Target, a bacterial protein of the KaiB circadian clock family: MDTEQGQYVLRLYISGMTSNSRKAIENTKKICDEFLEGHYELEIIDIHQQPIFAKEGQIVAAPTLVKELPPPLRKFIGDMSKTERILAGLDLRKKN

Starting antibody Fv: VH: QVQLVESGPALVKPTQTLTLTCSFSGFSLTRSFSRISWIRQPPGKALEWLALIFGNDIKAYSSSLKTRLTISKDTSKSQVVLTMTNMDPVDTATYYCARKGRIVSFSGVSLALWGRGTLVTVSS VL: QPVLTQPPSASGTPGQRVTISCSGSSSNIGGNAVSWYQQVPGTAPKLLIYGDDFRPSGVPDRFSGSKSATSASLAISGLQSEDEADYYCAANLGSNSLEVVFGGGTKLTVL

The site centers on the target's strand from Tyr40 to Asp46, which pairs backbone to backbone with CDR-H3. Around it lie charged groups (Arg22, Glu41, Glu43), hydrophobic side chains (Met17, Ile25, Ile45, Phe53) and a loop carrying Gln49 and Gln50.

Binder residues are marked HC (heavy chain) or LC (light chain) and numbered sequentially along each; unmarked residues are the target's. Every structure and binding outcome here is computed, not measured. The template is the best design so far, initially the starting Fv.

## Trial 1: HC 33, HC 108 and LC 98

Leucine goes in place of HC Phe33, which rests against Arg11, Glu43, Ile45 and Phe53. Asparagine replaces HC Gly108 and histidine LC Leu98, which graze Gln49 and Gln50 respectively.

After these substitutions, the binder is expected to bind as before. Leucine keeps the same partners, suggesting that an aromatic ring is optional here, and the other new residues only skim Gln50.

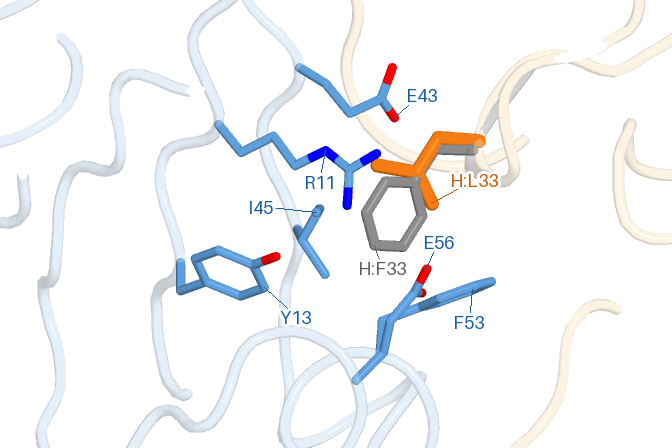
Leucine in place of HC Phe33 near Arg11, Glu43, Ile45 and Phe53, with the old side chain gray, the new one orange and target residues blue. Dashes in these pictures mark polar contacts in a single prediction; the text follows the consensus of the predictions, so the two can differ.

## Trial 2: HC 107

Lysine goes in place of HC Ser107, a CDR-H3 residue that touches Ile45 and hydrogen-bonds to the backbones of Ile44 and Asp46.

The prediction flags a possible affinity loss. Lysine reaches Gln49 but gives up serine's contacts, so the long, charged side chain probably disturbs the strand pairing.

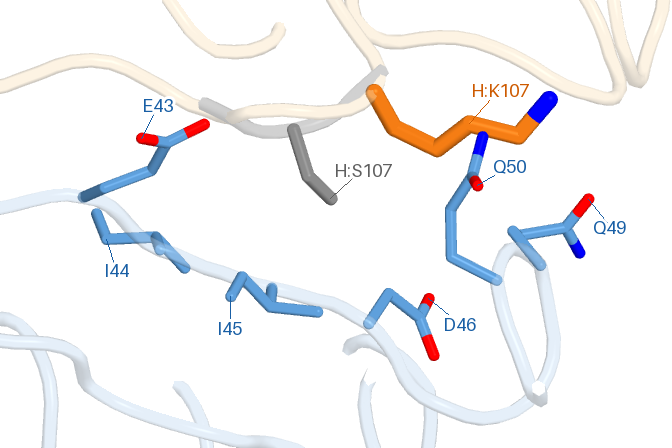
Lysine in place of HC Ser107, with Ile44, Ile45, Asp46 and Gln49.

## Trial 3: LC 95

Asparagine goes in place of LC Ser95, which brushes Gln49 from CDR-L3.

The modelled interaction keeps the template's strength. Asparagine is just as peripheral, and a new salt bridge from HC Arg31 to Glu4 brings no evident benefit.

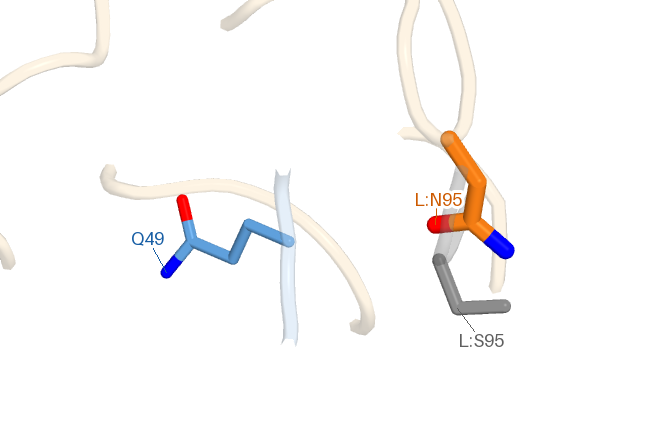
Asparagine in place of LC Ser95, with Gln49.

## Trial 4: HC 31 and LC 95

Glutamine goes in place of HC Arg31, which lies against Val9 and forms a salt bridge with Glu41. Leucine replaces the peripheral LC Ser95.

By the model's reckoning, this variant is as good a binder as the template. Glutamine only grazes Val9 and Glu41, and leucine skims His48. The lost bridge may be worth little, as is common when water competes for the charges.

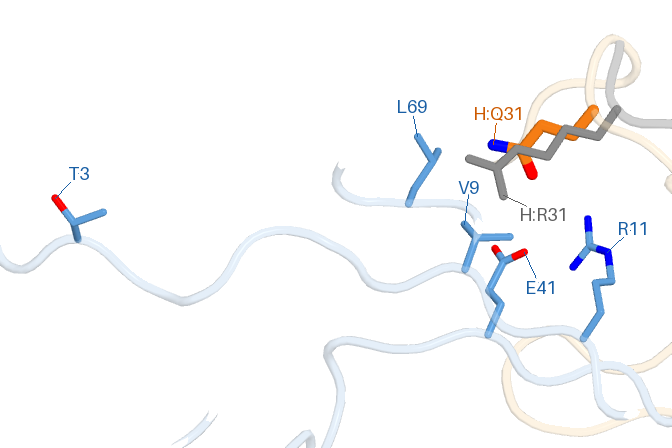
Glutamine in place of HC Arg31, with Val9 and Glu41.

## Trial 5: HC 33

Histidine goes in place of HC Phe33, the CDR-H1 ring among Arg11, Glu43, Ile45 and Phe53.

The variant is expected to bind about as well as the template. Histidine still touches Arg11 and Phe53 and adds a hydrogen bond to Arg11. That may offset the lost packing and the loss of HC Lys100's salt bridge to Glu43.

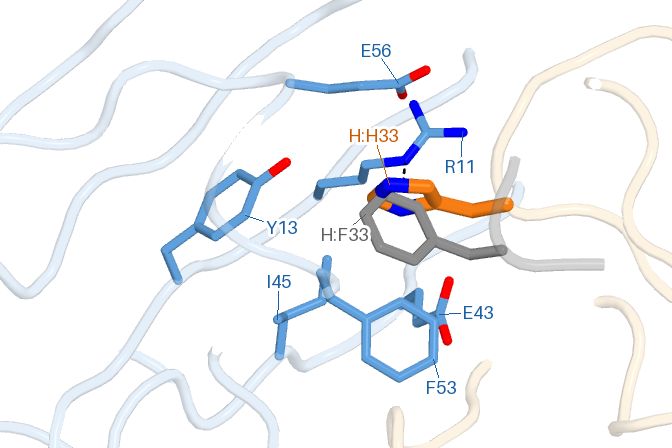
Histidine in place of HC Phe33, with Arg11, Glu43, Ile45 and Phe53.

## Trial 6: LC 54

Methionine goes in place of LC Phe54, which covers Met17 and Ile25 from CDR-L2.

This is predicted to be an equally effective binder. Methionine keeps only Ile25, while HC Phe106 picks up Ile14. A flexible hydrophobic side chain seems sufficient here.

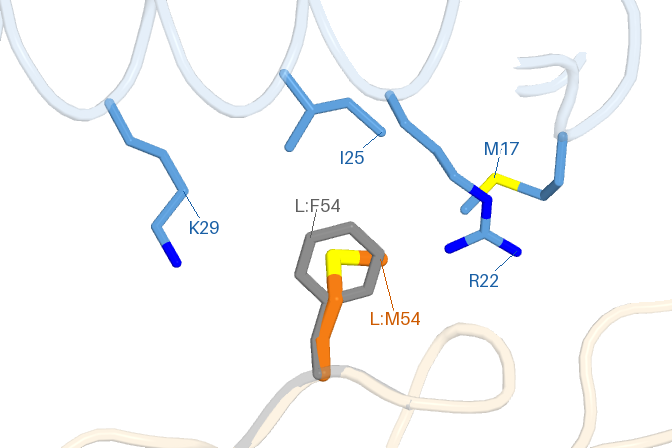
Methionine in place of LC Phe54, with Met17 and Ile25.

## Trial 7: LC 33

Tyrosine goes in place of LC Ala33, a CDR-L1 residue that hardly reaches Gln49.

After this substitution, the binder is predicted to bind tighter, and it becomes the template. Tyrosine settles against Met17 and Asp46 and hydrogen-bonds to Asp46. Its ring and hydroxyl plausibly suit a mixed hydrophobic and acidic surface beyond alanine's reach, outweighing a lost salt bridge between HC Lys100 and Glu43.

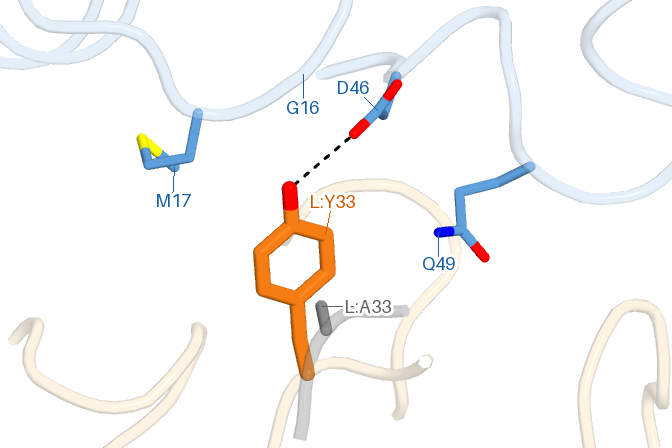
Tyrosine in place of LC Ala33, with Met17, Asp46 and Gln49.

## Trial 8: HC 107

Phenylalanine goes in place of HC Ser107, which in this template leans on Phe53.

The prediction points to no real change in affinity, so serine stays. Phenylalanine contacts Glu43, Ile45, Gln50 and Phe53 and makes backbone hydrogen bonds with Glu43 and Ile44. These contacts don't explain the lack of gain, but bulk alone seems an unlikely reason for lysine's earlier result.

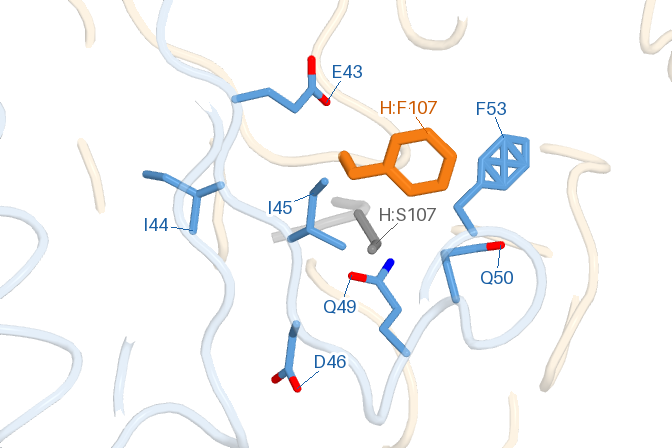
Phenylalanine in place of HC Ser107, with Glu43, Ile44, Ile45, Gln50 and Phe53.

## Trial 9: HC 26, HC 103 and HC 107

Aspartate goes in place of HC Gly26, which skims Thr3 and Glu4. Proline replaces HC Ile103, now only brushing Leu42, and threonine replaces HC Ser107 beside Phe53.

The modelled interaction gains strength over the template, and all three substitutions carry forward. Proline lies against Tyr40 and pairs with Leu42's backbone. Threonine pairs with Ile44's backbone, touches Ile45 and hydrogen-bonds to Gln50, while aspartate has no lasting contact. A rigid proline and a strand-favoring threonine may steady CDR-H3, though their contributions cannot be separated.

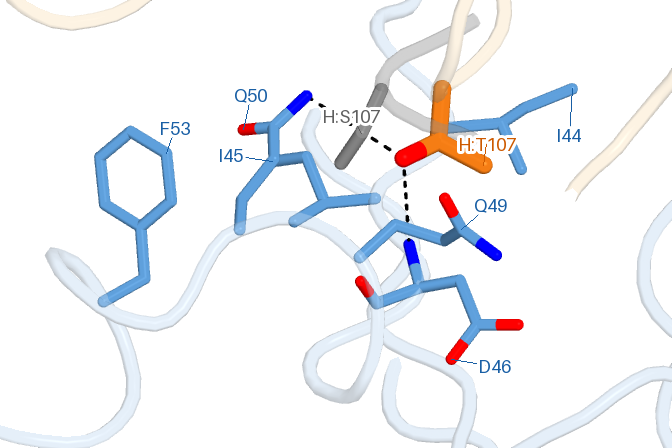
Threonine in place of HC Ser107, with Ile44, Ile45 and Gln50.

## Trial 10: LC 53 and LC 92

Arginine goes in place of LC Asp53, the salt-bridge partner of Arg22. Threonine replaces LC Asn92, at the fringe of Gln49.

The model rates this variant a weaker binder than the template. Neither new residue holds a target contact. Swapping an ion pair for like charges is the likelier cause, although it is not tested alone.

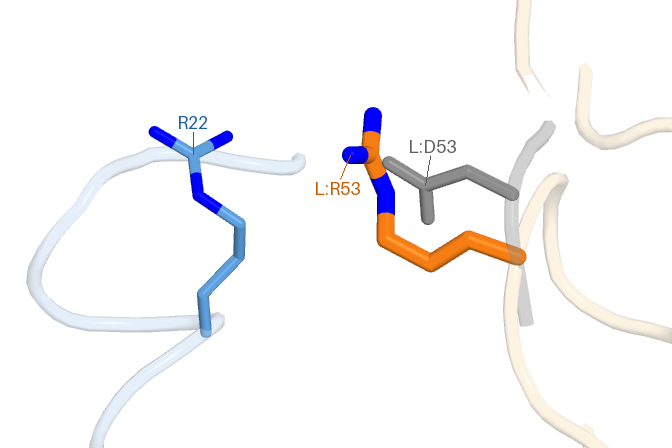
Arginine in place of LC Asp53, with Arg22.

## Trial 11: LC 33, LC 54 and LC 96

Threonine goes in place of LC Tyr33, which touches Met17 and Gln49 and hydrogen-bonds to Asp46. Serine replaces LC Phe54, over Met17 and Ile25, and histidine replaces LC Asn96, against Pro51.

The variant is expected to bind far less avidly than the template. Threonine keeps only Met17, serine just grazes Lys29, and HC Phe106 moves from Met17 to Ile25. Histidine retains Pro51 and bonds to His48's backbone, which probably cannot make up for stripping both rings from around Met17.

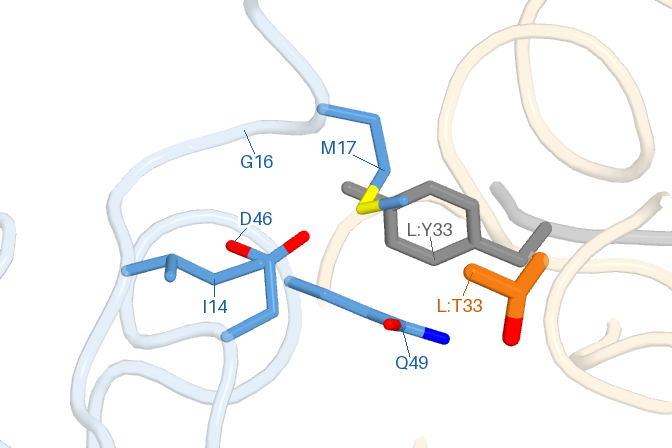
Threonine in place of LC Tyr33, with Met17, Asp46 and Gln49.

## Trial 12: HC 26 and HC 32

Glycine returns in place of HC Asp26, which has no stable contact. Arginine replaces HC Ser32, which only brushes Arg11.

This is predicted to be a stronger binder, and it becomes the template. Arginine hydrogen-bonds to Phe53's backbone, while glycine stays clear of the target. Elsewhere, HC Arg31 gains Gln7, HC Phe106 gains Ile25 and LC Ser97 gains Gln50. Arginine's long reach is a plausible reason, but removing the aspartate may also help.

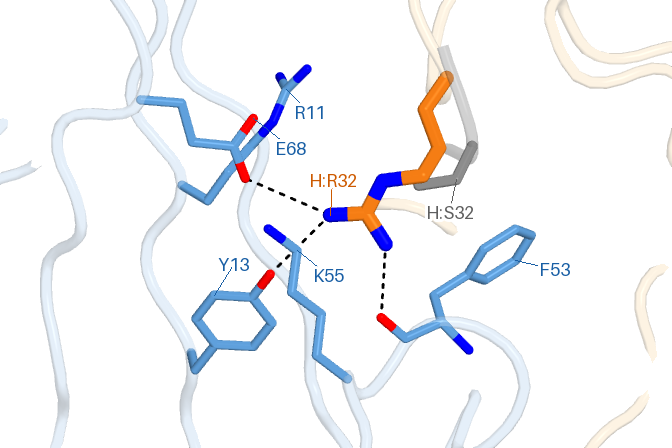
Arginine in place of HC Ser32, with Arg11 and Phe53.

## Trial 13: LC 32

Leucine goes in place of LC Asn32, which sits against Gln49.

With leucine here, the binder is expected to bind as before. Contact with Gln49 loosens and HC Phe106 loses Ile25, so neither contact appears decisive.

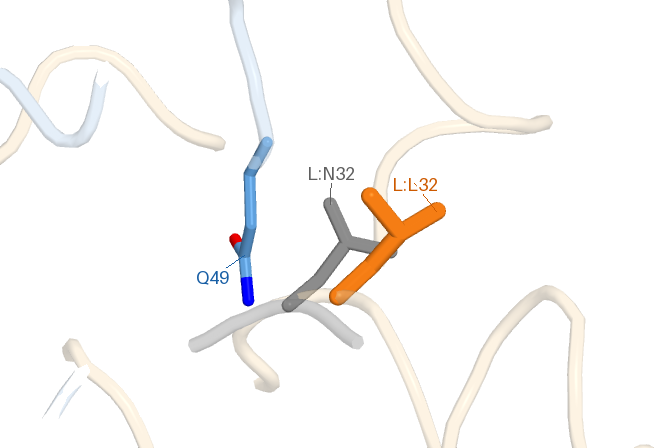
Leucine in place of LC Asn32, with Gln49.

## Trial 14: HC 28

Glutamate goes in place of HC Ser28, which hydrogen-bonds to Glu4.

The prediction suggests that affinity is unaffected. Glutamate bonds to Glu4 through its backbone, and HC Phe27 also meets Glu4. The target's N-terminal loop may be flexible enough to keep the acids apart.

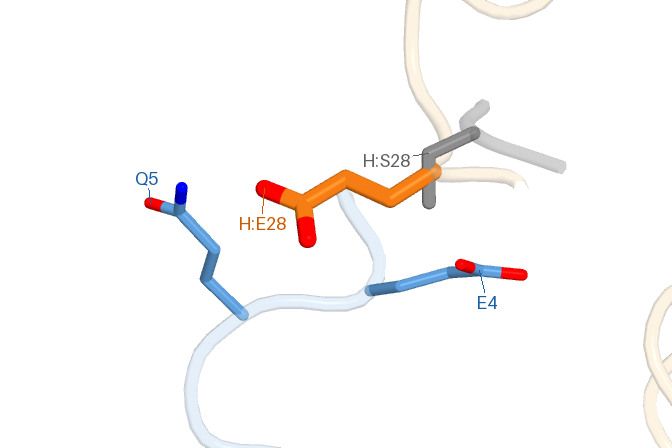
Glutamate in place of HC Ser28, with Glu4 and Gln5.

## Trial 15: HC 35 and LC 33

Tyrosine goes in place of HC Arg35, which forms a salt bridge with Glu43. Leucine replaces LC Tyr33, the partner of Met17, Asp46 and Gln49.

The modelled interaction loses a great deal of strength against the template. The new tyrosine finds no lasting partner, leucine only skims Gln49, and CDR-L3 loses backbone hydrogen bonds to Gln49 and Gln50. Each chain probably loses an anchor, though the cost cannot be divided between them.

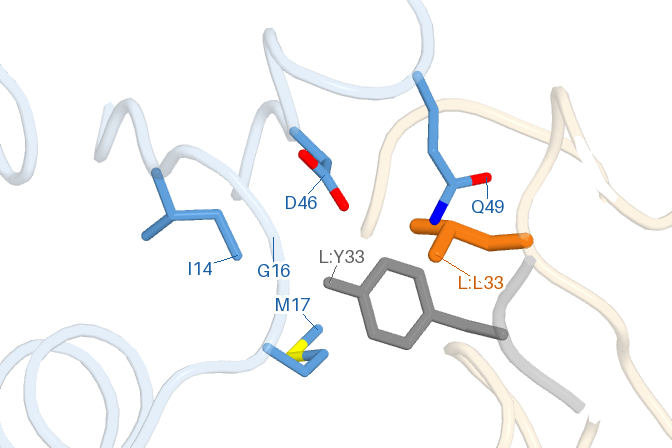
Leucine in place of LC Tyr33, with Met17, Asp46 and Gln49.

## Trial 16: HC 34, HC 106 and HC 112

Isoleucine goes in place of HC Phe106, which spans Met17, Ile25 and Ile44. Alanine replaces HC Ser34 and glycine HC Ala112, neither of which engages the target.

By the model's reckoning, this variant matches the template. Isoleucine keeps only Ile44, and the other two remain out of contact. LC Phe54 picks up Met17 and HC Arg99 bridges to Glu41, perhaps compensating.

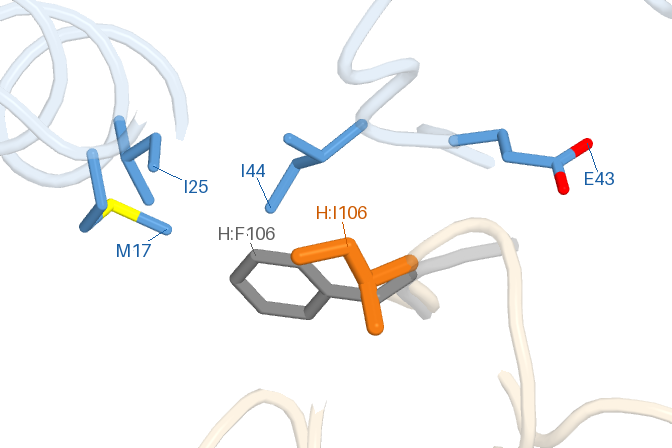
Isoleucine in place of HC Phe106, with Met17, Ile25 and Ile44.

## Trial 17: HC 106 and HC 110

Isoleucine again goes in place of HC Phe106, over Met17, Ile25 and Ile44. Threonine replaces HC Ser110, which has no steady partner.

The variant is predicted to bind less avidly than the template. Isoleucine again holds only Ile44, threonine makes no contact, and LC Asn96 loses its backbone pairing with Gln49. Since isoleucine was tolerated before, the combination may alter the loop's shape, but the contacts leave the cause unclear.

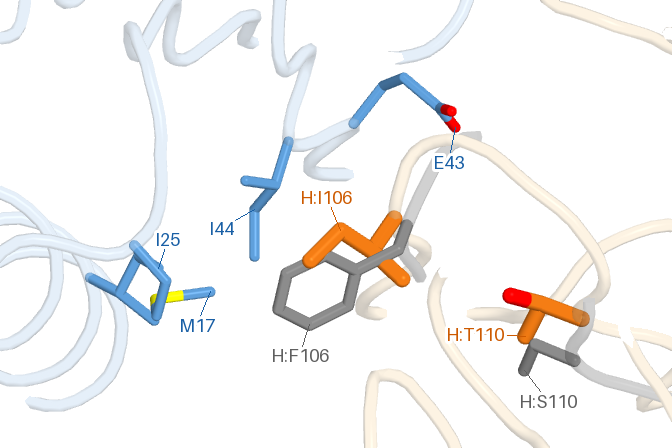
Isoleucine in place of HC Phe106 and threonine in place of HC Ser110, with Met17, Ile25 and Ile44.

## Trial 18: HC 106, HC 111 and LC 32

Isoleucine goes in place of HC Phe106 on the same hydrophobic patch. Methionine replaces HC Leu111, which makes no stable contact, and leucine replaces LC Asn32 beside Gln49.

This is predicted to be as effective a binder as the template. Isoleucine keeps Ile44, leucine keeps Gln49, and methionine stays off the target. LC Phe54 again takes up Met17, so the patch seems able to accept a smaller side chain in some settings.

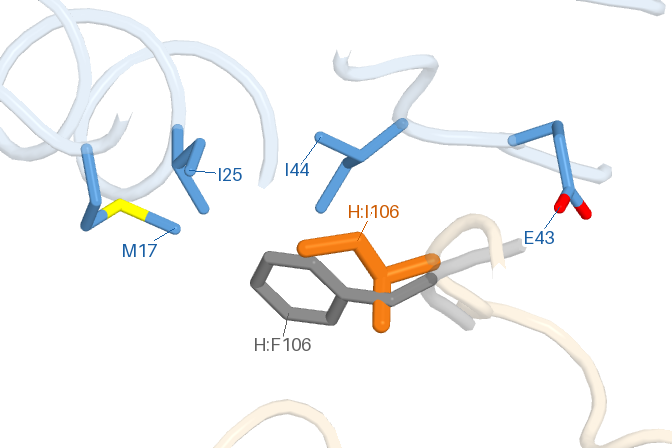
Isoleucine in place of HC Phe106, with Met17, Ile25 and Ile44.

## The final design and what the target wants

The best design is the template from trial 12: VH: QVQLVESGPALVKPTQTLTLTCSFSGFSLTRRFSRISWIRQPPGKALEWLALIFGNDIKAYSSSLKTRLTISKDTSKSQVVLTMTNMDPVDTATYYCARKGRPVSFTGVSLALWGRGTLVTVSS VL: QPVLTQPPSASGTPGQRVTISCSGSSSNIGGNYVSWYQQVPGTAPKLLIYGDDFRPSGVPDRFSGSKSATSASLAISGLQSEDEADYYCAANLGSNSLEVVFGGGTKLTVL

It differs from the start by HC Arg32, HC Pro103, HC Thr107 and LC Tyr33, and is predicted to bind far better, with a confidently modelled interface.

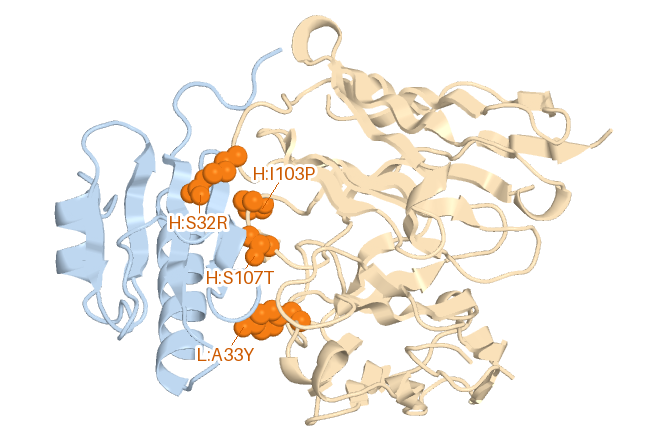
The final complex, target pale blue and binder pale orange, with side chains that differ from the start as orange spheres.

The predictions favor a CDR-H3 that pairs with the backbone of Leu42 and Ile44, with proline at HC 103 and threonine at HC 107, a combination introduced together. The best-supported single choice is tyrosine at LC 33, which offers a ring to Met17 and a hydrogen bond to Asp46.

Around that core, they favor hydrophobic side chains at HC 106 and LC 54 for Met17, Ile25 and Ile44. They also favor arginine at HC 32 reaching Phe53's backbone, arginine at HC 35 facing Glu43 and aspartate at LC 53 facing Arg22, though each was changed only alongside other substitutions. HC 28, 31 and 33 and LC 32 and 95 tolerate the alternatives tried.

The predictions argue against lysine at HC 107, a positive charge opposite Arg22, and variants that give up LC Tyr33 together with LC Phe54 or HC Arg35.